The nanobody in this run covered a patch of two characters on sll0720, an uncharacterized protein from Synechocystis sp. One part was rich in aromatic side chains, while the other offered acidic groups and exposed backbone, with a lysine-rich loop also within reach.

Target sequence: MTADKYTVAINENALKILGEIVFLMGASQNFAKYPVSFIINYLLPSIYLNQYRIYRTVKDNKPIGFACWAFINDQVEKELIENDINLSVEERNSGENIYVLYFIAPFGHAKQIVHDLKNNIFPNKIVKGLRLDKDGKKVLRVATYYC

Starting nanobody: QLQLVETGGGLVKPGGSLRLSCVVSGFTLNKHFMAWVRQAPGKELEWVSDISRGGVYKYYADSVKGRFTISTDNAKNTLYLQMSSLKPEDTAVYYCARYSLRLGFKPAYWGQGTQVTVSS

Structure prediction before any mutation:
């Protein structure tokens, strides 16, 4: 039996981050119906890898946003686009294509978070994301951001 | 193209066992959440079991817990459902399905199903 590395590395800080993610997902129309297994299998690897940012208000430290990303090679990118694969810990650091995987900003802070990603996290980088059709089945395009 | 093909159904007596297989092609099975879902005659679809990427987590409906085991053979790109202590209420068409994260993290790509009949 194999267990993912991130399940054995859970500490108090990671538990705090998971709680904040649950709060953000609950406030998000897009994510509110997602099961706990999504958090464990799709988000927790990014927390383990420290390939995420959580955003909080200055005044009362309230969580307002979450973004996570991966660095993938061309083959992993192809599989993600074509088959919507669940990226392993290893695949999330497989190459040089930077993908923002999940972005949760239910309170209207998306612009500020994008600004931080472009200017502070990925300055002078090319960052990609997937844009899907109305039904969520088909990738319409790979959105490219020149940071 | 993406394809899921279930086999292993049949007629079995109460208390018996069956092993269902689902051979997939067009994708790598162990990189996805996979499910078994069943539909009894005249009934709605009922989720049976899930398995996460690489088999790390396995989940079961209360109605089958302790009797059914989900597993994979990654070398054969095959998903299994080992069913034991079968009951007449397990009679259904059993479908293999792949989850779609993009569609809200639910089963979205389906095989044709295999019939399981449990009767005296």
């Amino acid at each position: 039996m194999t267990a993912d590395k991130y399940t054995v590395a859970i500490n108090e800080n990671a538990l705090k981050i998971l709680g904040e993610i649950v709060f953000l997902m609950g406030a998000s129309q897009n994510f509110a119906k997602y099961p706990v297994s999504f958090i464990i299998n799709y988000l927790l690897p990014s927390i383990y890898l420290n390939q995420y940012r959580i955003y909080r208000t200055v005044k009362d430290n309230k969580p307002i946003g979450f973004a996570c990303w991966a660095f993938i090679n061309d083959q992993v990118e192809k599989e993600l686009i074509e088959n919507d694969i669940n990226l392993s810990v290893e695949e999330r650091n497989s190459g040089e294509n930077i993908y923002v995987l999940y972005f949760i900003a239910p309170f209207g802070h998306a612009k500020q978070i994008v600004h931080d990603l472009k200017n502070n996290i990925f300055p002078n980088k090319i960052v990609k994301g997937l844009r899907l059709d109305k039904d969520g089945k088909k990738v319409l395009r790979v959105a490219t951001y020149y940071c | 193209q993406l394809q899921l093909v279930e086999t292993g159904g049949g007629l079995v007596k109460p208390g018996g066992s069956l092993r269902l297989s689902c051979v997939v092609s067009g994708f790598t099975l162990n990189k996805h959440f996979m499910a078994w879902v069943r539909q009894a005659p005249g009934k709605e679809l009922e989720w049976v079991s899930d398995i996460s990427r690489g088999g790390v987590y396995k989940y079961y409906a209360d109605s089958v817990k302790g009797r059914f085991t989900i597993s994979t053979d990654n070398a054969k790109n095959t998903l299994y459902l080992q069913m034991s202590s079968l009951k007449p209420e397990d009679t259904a068409v059993y479908y293999c399905a792949r989850y779609s994260l993009r569609l809200g993290f639910k089963p979205a790509y389906w095989g044709q199903g295999t019939q399981v009949t449990v009767s005296s």

All structures and binding effects described here were predicted by computer, with nothing measured in a lab. Residues are numbered sequentially along each chain, without an antibody numbering scheme.

At the start, binder Lys31 in CDR1 and Arg53 in CDR2 formed salt bridges with target glutamates. In CDR3, Leu101 and Phe105 lay against the target's aromatic rings, and Arg102 reached the backbone of target Leu80 and Ile81. Each variant was made from, and compared with, the best design so far, called the working design.

## Variant 1: Gly26Asn + Arg53Glu

With Gly26Asn + Arg53Glu, the modelled interface deteriorated slightly, and the starting design stayed. Binder Arg53 had formed a salt bridge with target Glu91 and a hydrogen bond to the backbone of Asn86, while binder Gly26 only grazed target Asn83. A glutamate facing Glu91 could be repelled, but the variant had no reliable pose, and the two edits could not be judged separately.

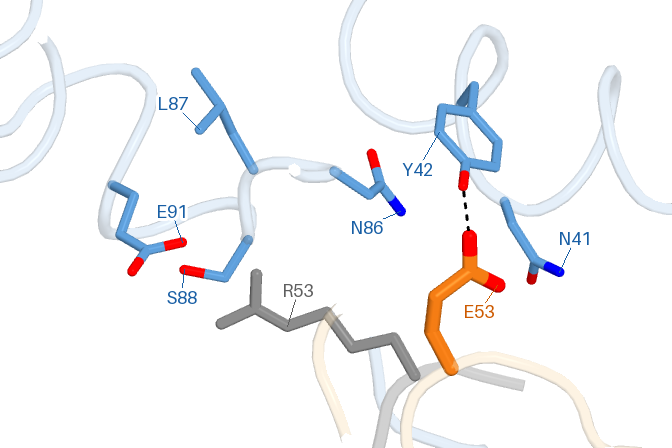
Arg53Glu, with the old side chain in gray, the new one in orange, and target residues including Asn86, Ser88 and Glu91 in blue. Here and below, any dashes link polar atoms that lie close in one sampled model; the discussion ignores those that don't recur across predictions.

## Variant 2: Arg53Gln + Leu101Trp

Arg53Gln + Leu101Trp made the modelled interface deteriorate and was dropped. Binder Leu101 had nestled among target Tyr34, Phe38, Tyr42 and Tyr102. Tryptophan may have crowded those rings, and neutral glutamine could not replace the salt bridge to target Glu91. Without a dependable pose, either explanation remained a guess.

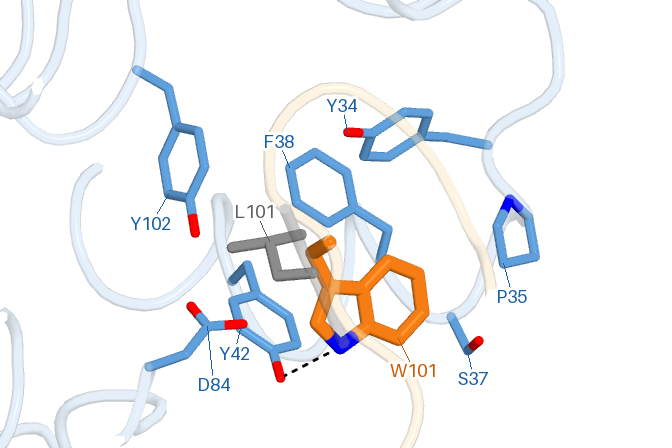
Leu101Trp among target Tyr34, Phe38, Tyr42 and Tyr102.

## Variant 3: Leu101Gly

Leu101Gly improved the modelled interface and entered the working design. The leucine's aromatic packing disappeared and the pose shifted, with Gly101 bonding backbone to backbone with target Asp84. Binder Ser100 gained a hydrogen bond to Asp84 too, and binder Arg102 reached target Tyr102 and Leu130, although contacts with target Asn41, Ile81 and Asn83 were lost. Glycine's flexibility may have let CDR3 settle around the aspartate.

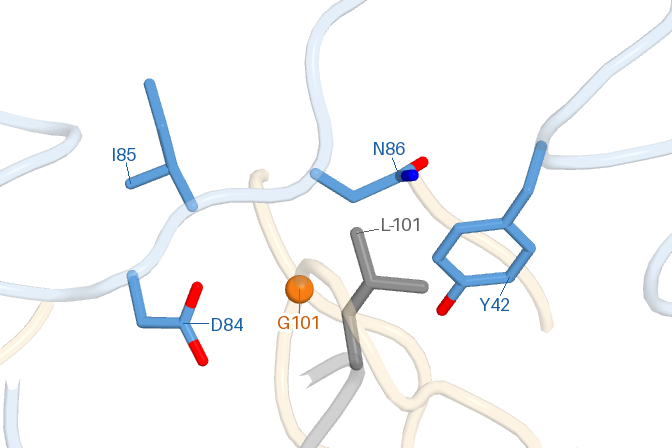
Leu101Gly near target Tyr42 and Asp84, with the old binder laid onto the new pose.

## Variant 4: Ser100Ile

After Ser100Ile in CDR3, the modelled interface deteriorated sharply, so serine stayed. Its hydroxyl had been hydrogen bonded to target Asp84. Isoleucine has no such group and would put a branched hydrocarbon beside a charge. That was a plausible cause, though the variant could not be placed with confidence.

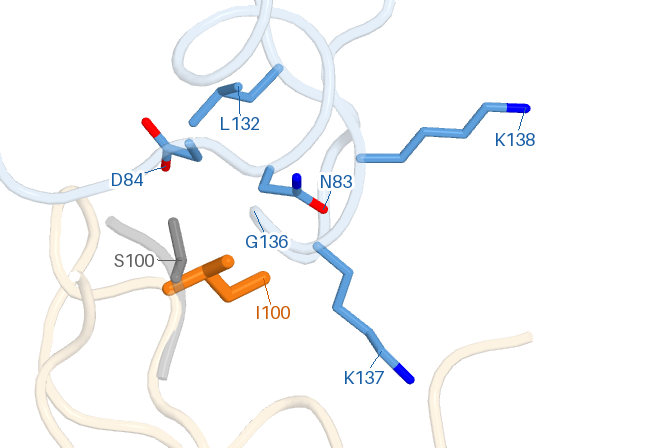
Ser100Ile with target Asn83, Asp84 and Lys137.

## Variant 5: Phe105Val

Phe105Val left the modelled interface essentially unchanged and was not adopted. In the working design's shifted pose, this CDR3 phenylalanine leaned only on target Tyr34, and valine did the same, suggesting that the contact did not need a ring. Elsewhere, a backbone hydrogen bond from binder Arg102 to target Asp84 was lost.

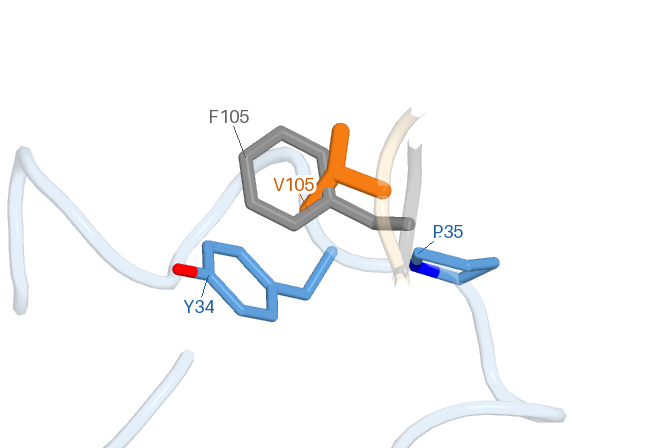
Phe105Val beside target Tyr34 and Pro35.

## Variant 6: Gly101Ile

The modelled interface held steady with Gly101Ile, and glycine remained. Isoleucine packed against target Phe38, Tyr42 and Asp84, and its backbone bonded to Tyr34 and Asp84. In exchange, binder Ser100 lost its bond to Asp84, and binder Arg102 let go of target Tyr102 and Leu130. The position evidently could hold a sizeable side chain, with gains and losses that seemed to cancel.

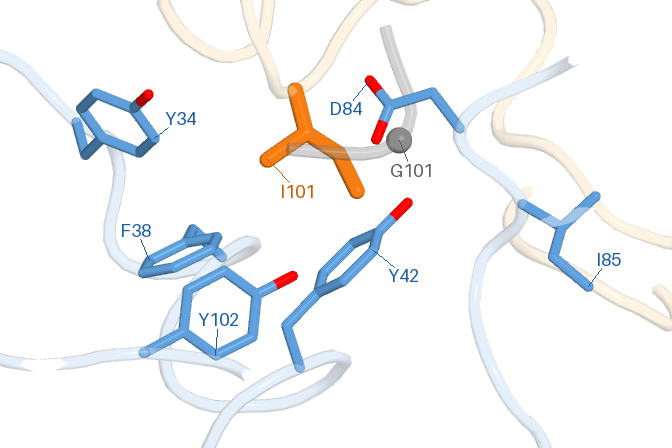
Gly101Ile near target Phe38, Tyr42 and Asp84, with the old binder superimposed on the new pose.

## Variant 7: Tyr109Glu

Tyr109Glu made little difference to the modelled interface and was set aside. The CDR3 tyrosine had rested on target Lys137 and bonded to its backbone. Glutamate only brushed Lys137 and Lys138, forming no salt bridge despite the complementary charge. New CDR2 contacts with target Thr2 and Tyr6 may have offset the loss.

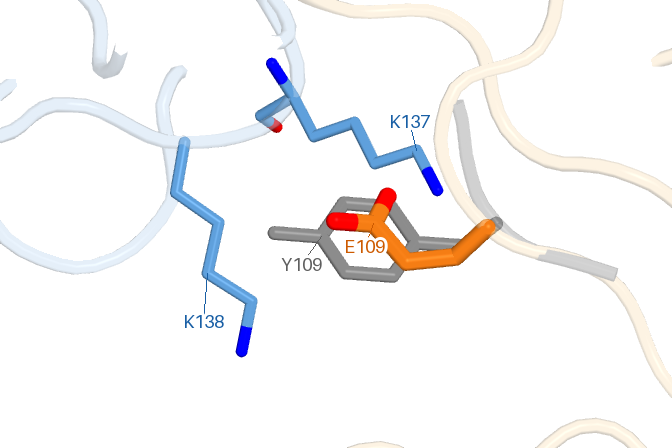
Tyr109Glu next to target Lys137 and Lys138.

## Variant 8: His32Asn

With His32Asn in CDR1, the modelled interface improved, and the edit was carried forward. Histidine had packed against target Ile85, whereas asparagine hardly touched Asp84 and Ile85, so the benefit was probably indirect. Binder Arg98 gained a hydrogen bond to the target backbone at Asp84, and binder Arg102 did so at Ile81 and Gly136, even as binder Lys31 lost its hold on target Ile85 and Asn86.

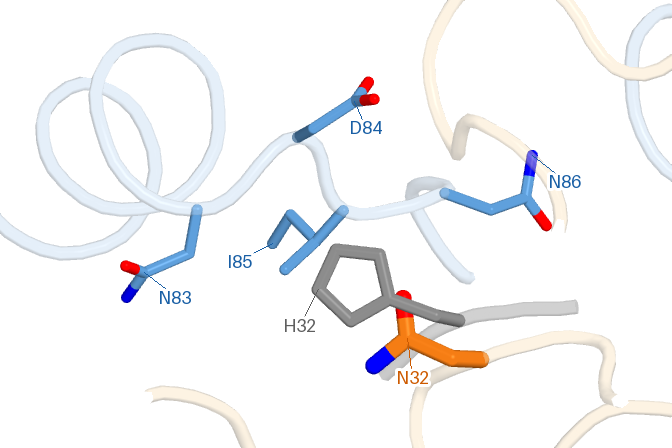
His32Asn alongside target Asn83, Asp84, Ile85 and Asn86.

## Variant 9: Phe27Thr + Val56Ile

Phe27Thr + Val56Ile improved the modelled interface, and both edits joined the working design. In CDR1, Phe27 had made no lasting target contact, while threonine sat against target Asn83. In CDR2, position 56 merely traded a faint touch on target Asp4 for one on Thr2. Binder Asn32 now bonded to the backbone of target Asp84, and binder Lys31 recovered target Ile85 and Asn86. The gains clustered in CDR1, but neither edit was tested alone.

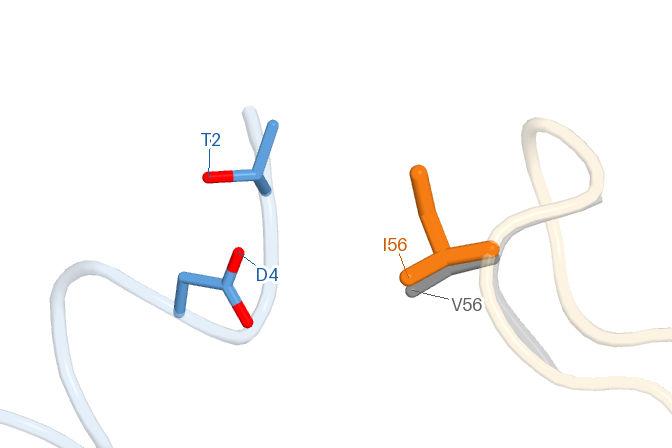
Val56Ile near target Thr2 and Asp4.

## Variant 10: Asn32His

The reversal Asn32His caused the modelled interface to deteriorate, so asparagine was kept. Histidine packed against target Asn83 and Ile85 but gave up the hydrogen bond to the Asp84 backbone. Binder Arg102 also lost its bonds to the backbone of target Leu80 and Ile81. As in variant 8, position 32 appeared to influence how well that arginine was seated.

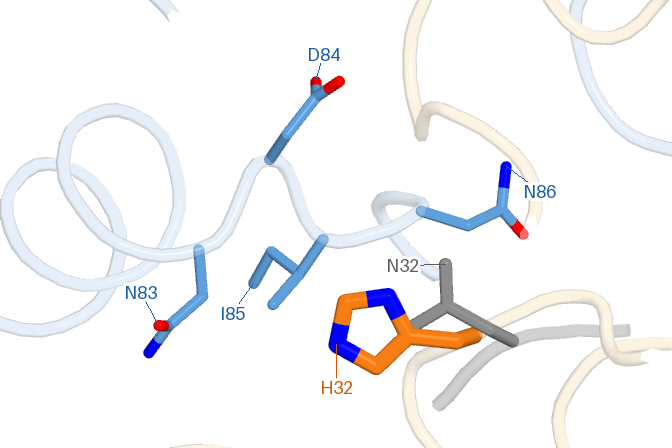
Asn32His facing target Asn83, Asp84 and Ile85.

## Variant 11: Asn32Tyr + Arg102Lys

The modelled interface deteriorated with Asn32Tyr + Arg102Lys, and neither edit was retained. Tyrosine bonded to the target backbone at Asn83 instead of Asp84. Lysine found the backbone of target Leu130, but lacked arginine's salt bridge to Asp84 and its bonds to the backbone of Leu80, Ile81, Gly136 and Lys137. A lone amino group cannot span as many acceptors as arginine's broad guanidinium, a likely cost, although the tyrosine may have contributed.

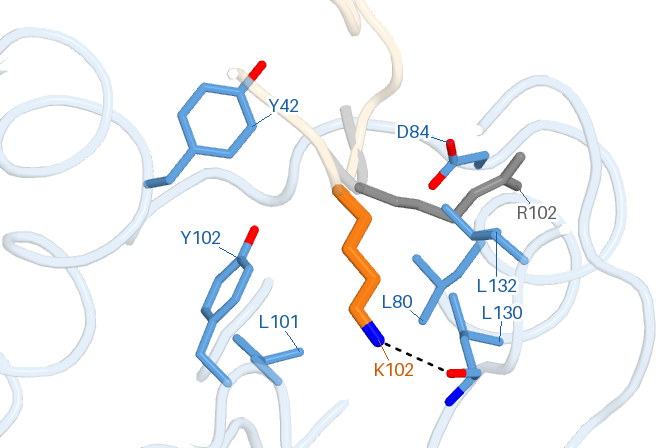
Arg102Lys amid target Leu80, Asp84, Tyr102, Leu130 and Leu132.

## Variant 12: Lys31Arg + Gly101Leu

Lys31Arg + Gly101Leu brought a large deterioration in the modelled interface and was discarded. Binder Lys31 had formed salt bridges with target Glu79 and Glu91, and binder Gly101 had paired with the backbone of target Asp84. Arginine kept the charge in a different shape, and leucine may have disturbed CDR3, but no trustworthy pose emerged to tell these effects apart.

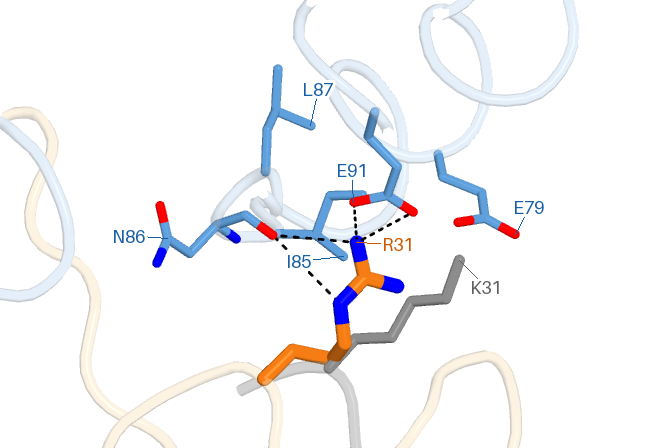
Lys31Arg with target Glu79, Ile85, Asn86 and Glu91.

## Variant 13: Ala108Gly

With Ala108Gly in CDR3, the modelled interface deteriorated severely, and alanine stayed. It had touched target Lys137 and bonded to it through its own backbone. Glycine could in principle keep that bond, so the cost may have come from lost methyl packing or a floppier loop. The new pose was too uncertain to say.

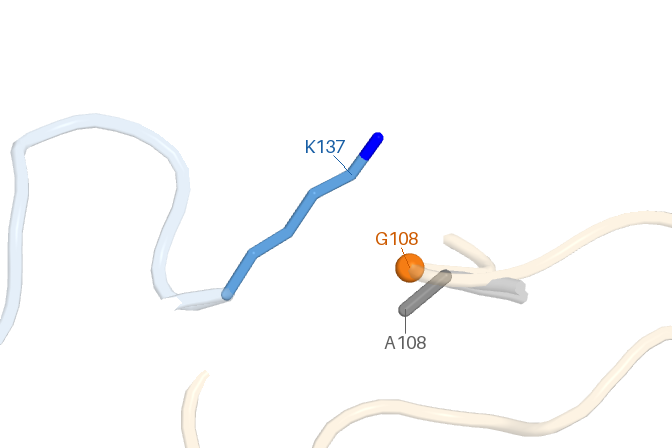
Ala108Gly beside target Lys137.

## Variant 14: Thr27Asn

Thr27Asn left the modelled interface about level, and the working design kept threonine. Asparagine made no consistent target contact, but neighboring binder Thr28 took over the packing against target Asn83. CDR1 seemed able to cover that residue in more than one way.

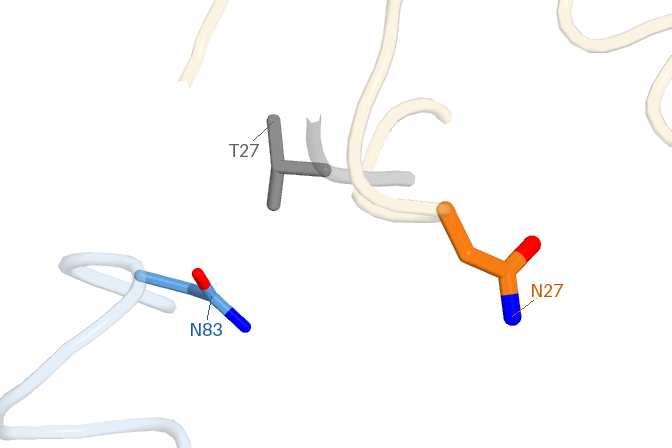
Thr27Asn near target Asn83.

## Variant 15: Asn32His + Gly101Leu

Restoring two starting residues through Asn32His + Gly101Leu made the modelled interface deteriorate greatly, and the pair was rejected. Histidine lay against target Asn83 and Ile85, and leucine against Phe38, Tyr42 and Tyr102. Yet both positions lost their bonds to the backbone of target Asp84, and binder Ser100 lost its bonds to target Tyr42 and Asp84. The drop exceeded that of Asn32His alone, suggesting that leucine added a cost despite its packing.

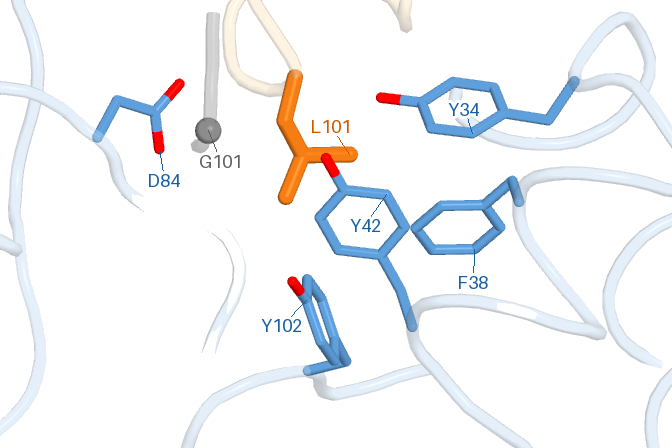
Gly101Leu among target Phe38, Tyr42, Asp84 and Tyr102, with the old binder laid onto the new pose.

## Variant 16: Lys31Gln + Arg98Asn

After Lys31Gln + Arg98Asn, the modelled interface deteriorated steeply, and the working design stood. Binder Lys31 had paired with target Glu79 and Glu91, while Arg98 in CDR3 had bonded to the backbone of target Asn83 and Asp84. Removing two positive charges from beside an acidic surface probably hurt, though no reliable pose was found and each edit's share was unknown.

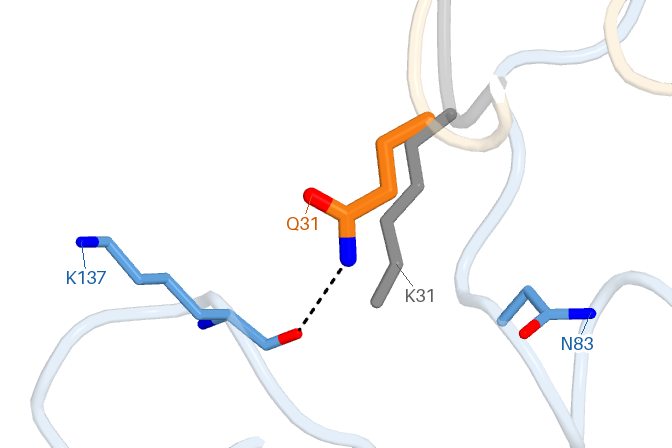
Lys31Gln with target Asn83 and Lys137, the old binder overlaid on the new pose.

## Variant 17: Leu103Ile

Leu103Ile had no clear effect on the modelled interface and was not taken up. Both side chains at this CDR3 position touched target Gly136, with isoleucine exchanging Leu132 for Asp135. Binder Gly104 gained a backbone hydrogen bond to target Tyr42. The site appeared to tolerate either branching pattern.

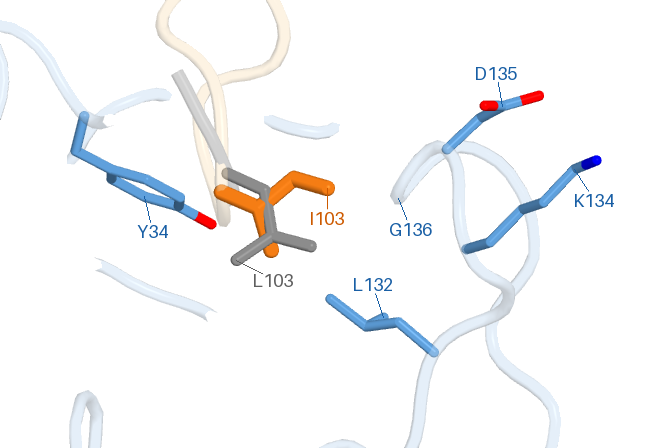
Leu103Ile near target Leu132, Asp135 and Gly136.

## Variant 18: Gly104Val + Tyr109Arg

The modelled interface deteriorated markedly with Gly104Val + Tyr109Arg, so both CDR3 edits were dropped. Gly104 had skimmed target Tyr34, Pro35, Phe38 and Tyr42, where valine may not have fitted. Binder Tyr109 had bonded to target Asp84 and rested on Lys137, whose charge could repel an arginine. No convincing pose was available to check either idea.

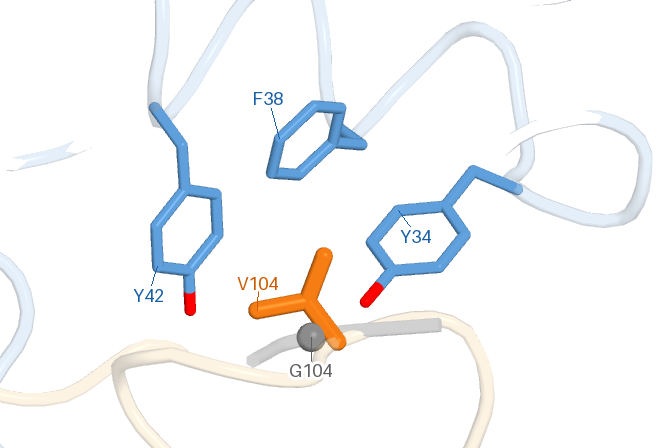
Gly104Val beside target Tyr34, Phe38 and Tyr42.

## Variant 19: Gly26Gln

With Gly26Gln in CDR1, the modelled interface stayed much the same, and glycine was kept. Both residues only grazed target Asn83. Elsewhere, gains such as binder Thr28 packing against target Asn83 and Ile85 may have balanced the packing lost by binder Arg102 and Tyr109.

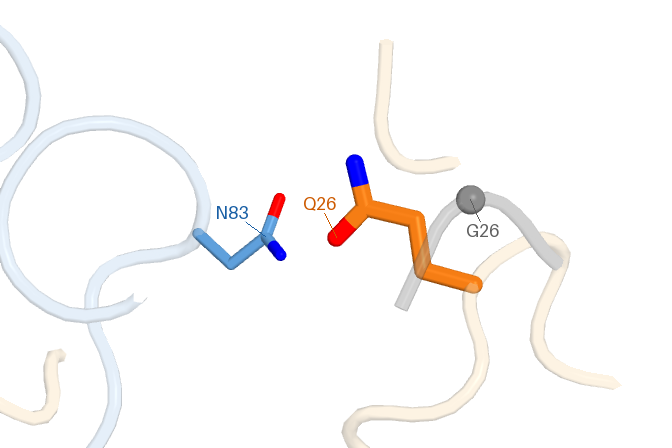
Gly26Gln next to target Asn83.

## The final design

The best design overall was variant 9, carrying Phe27Thr + His32Asn + Val56Ile + Leu101Gly. Its modelled interface was greatly improved over the start, and was predicted with moderate confidence.

Final nanobody: QLQLVETGGGLVKPGGSLRLSCVVSGTTLNKNFMAWVRQAPGKELEWVSDISRGGIYKYYADSVKGRFTISTDNAKNTLYLQMSSLKPEDTAVYYCARYSGRLGFKPAYWGQGTQVTVSS

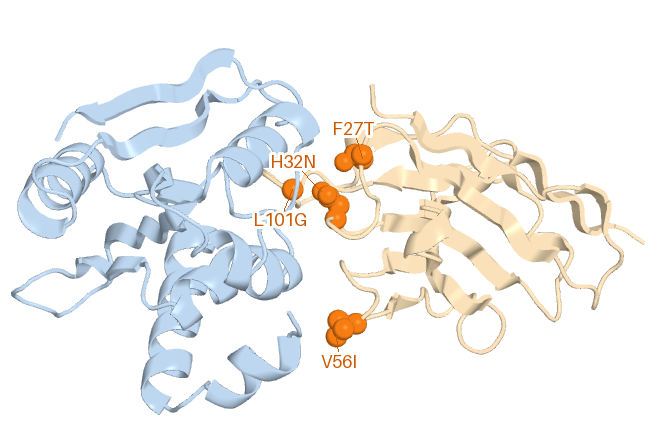
The final complex, with the target in pale blue, the binder in pale orange, and side chains that differ from the start as orange spheres.

## What this target wants from a binder

The predictions favored a binder that surrounded target Asp84 and the nearby backbone with hydrogen bonds. On the binder, that meant asparagine at 32, arginine at 98, a small hydroxyl at 100 and a glycine backbone at 101. Arginine at 102 tied the aspartate to several stretches of target backbone. Positive side chains at binder 31 and 53 met the target's glutamates, and binder Ala108 held target Lys137. The case for positions 32, 100, 101 and 108 came from single edits, while that for 31, 53, 98 and 102 rested on contacts and paired edits.

The predictions argued against histidine at binder 32, isoleucine at 100, leucine at 101 and glycine at 108. Less certainly, they disfavored removing the positive charges or combining bulk at 104 with arginine at 109. Isoleucine was tolerated at 101, as were the single edits tried at 26, 27, 103, 105 and 109. Overall, extra packing against the target's aromatic rings brought no predicted gain when it came at the expense of the polar network around Asp84.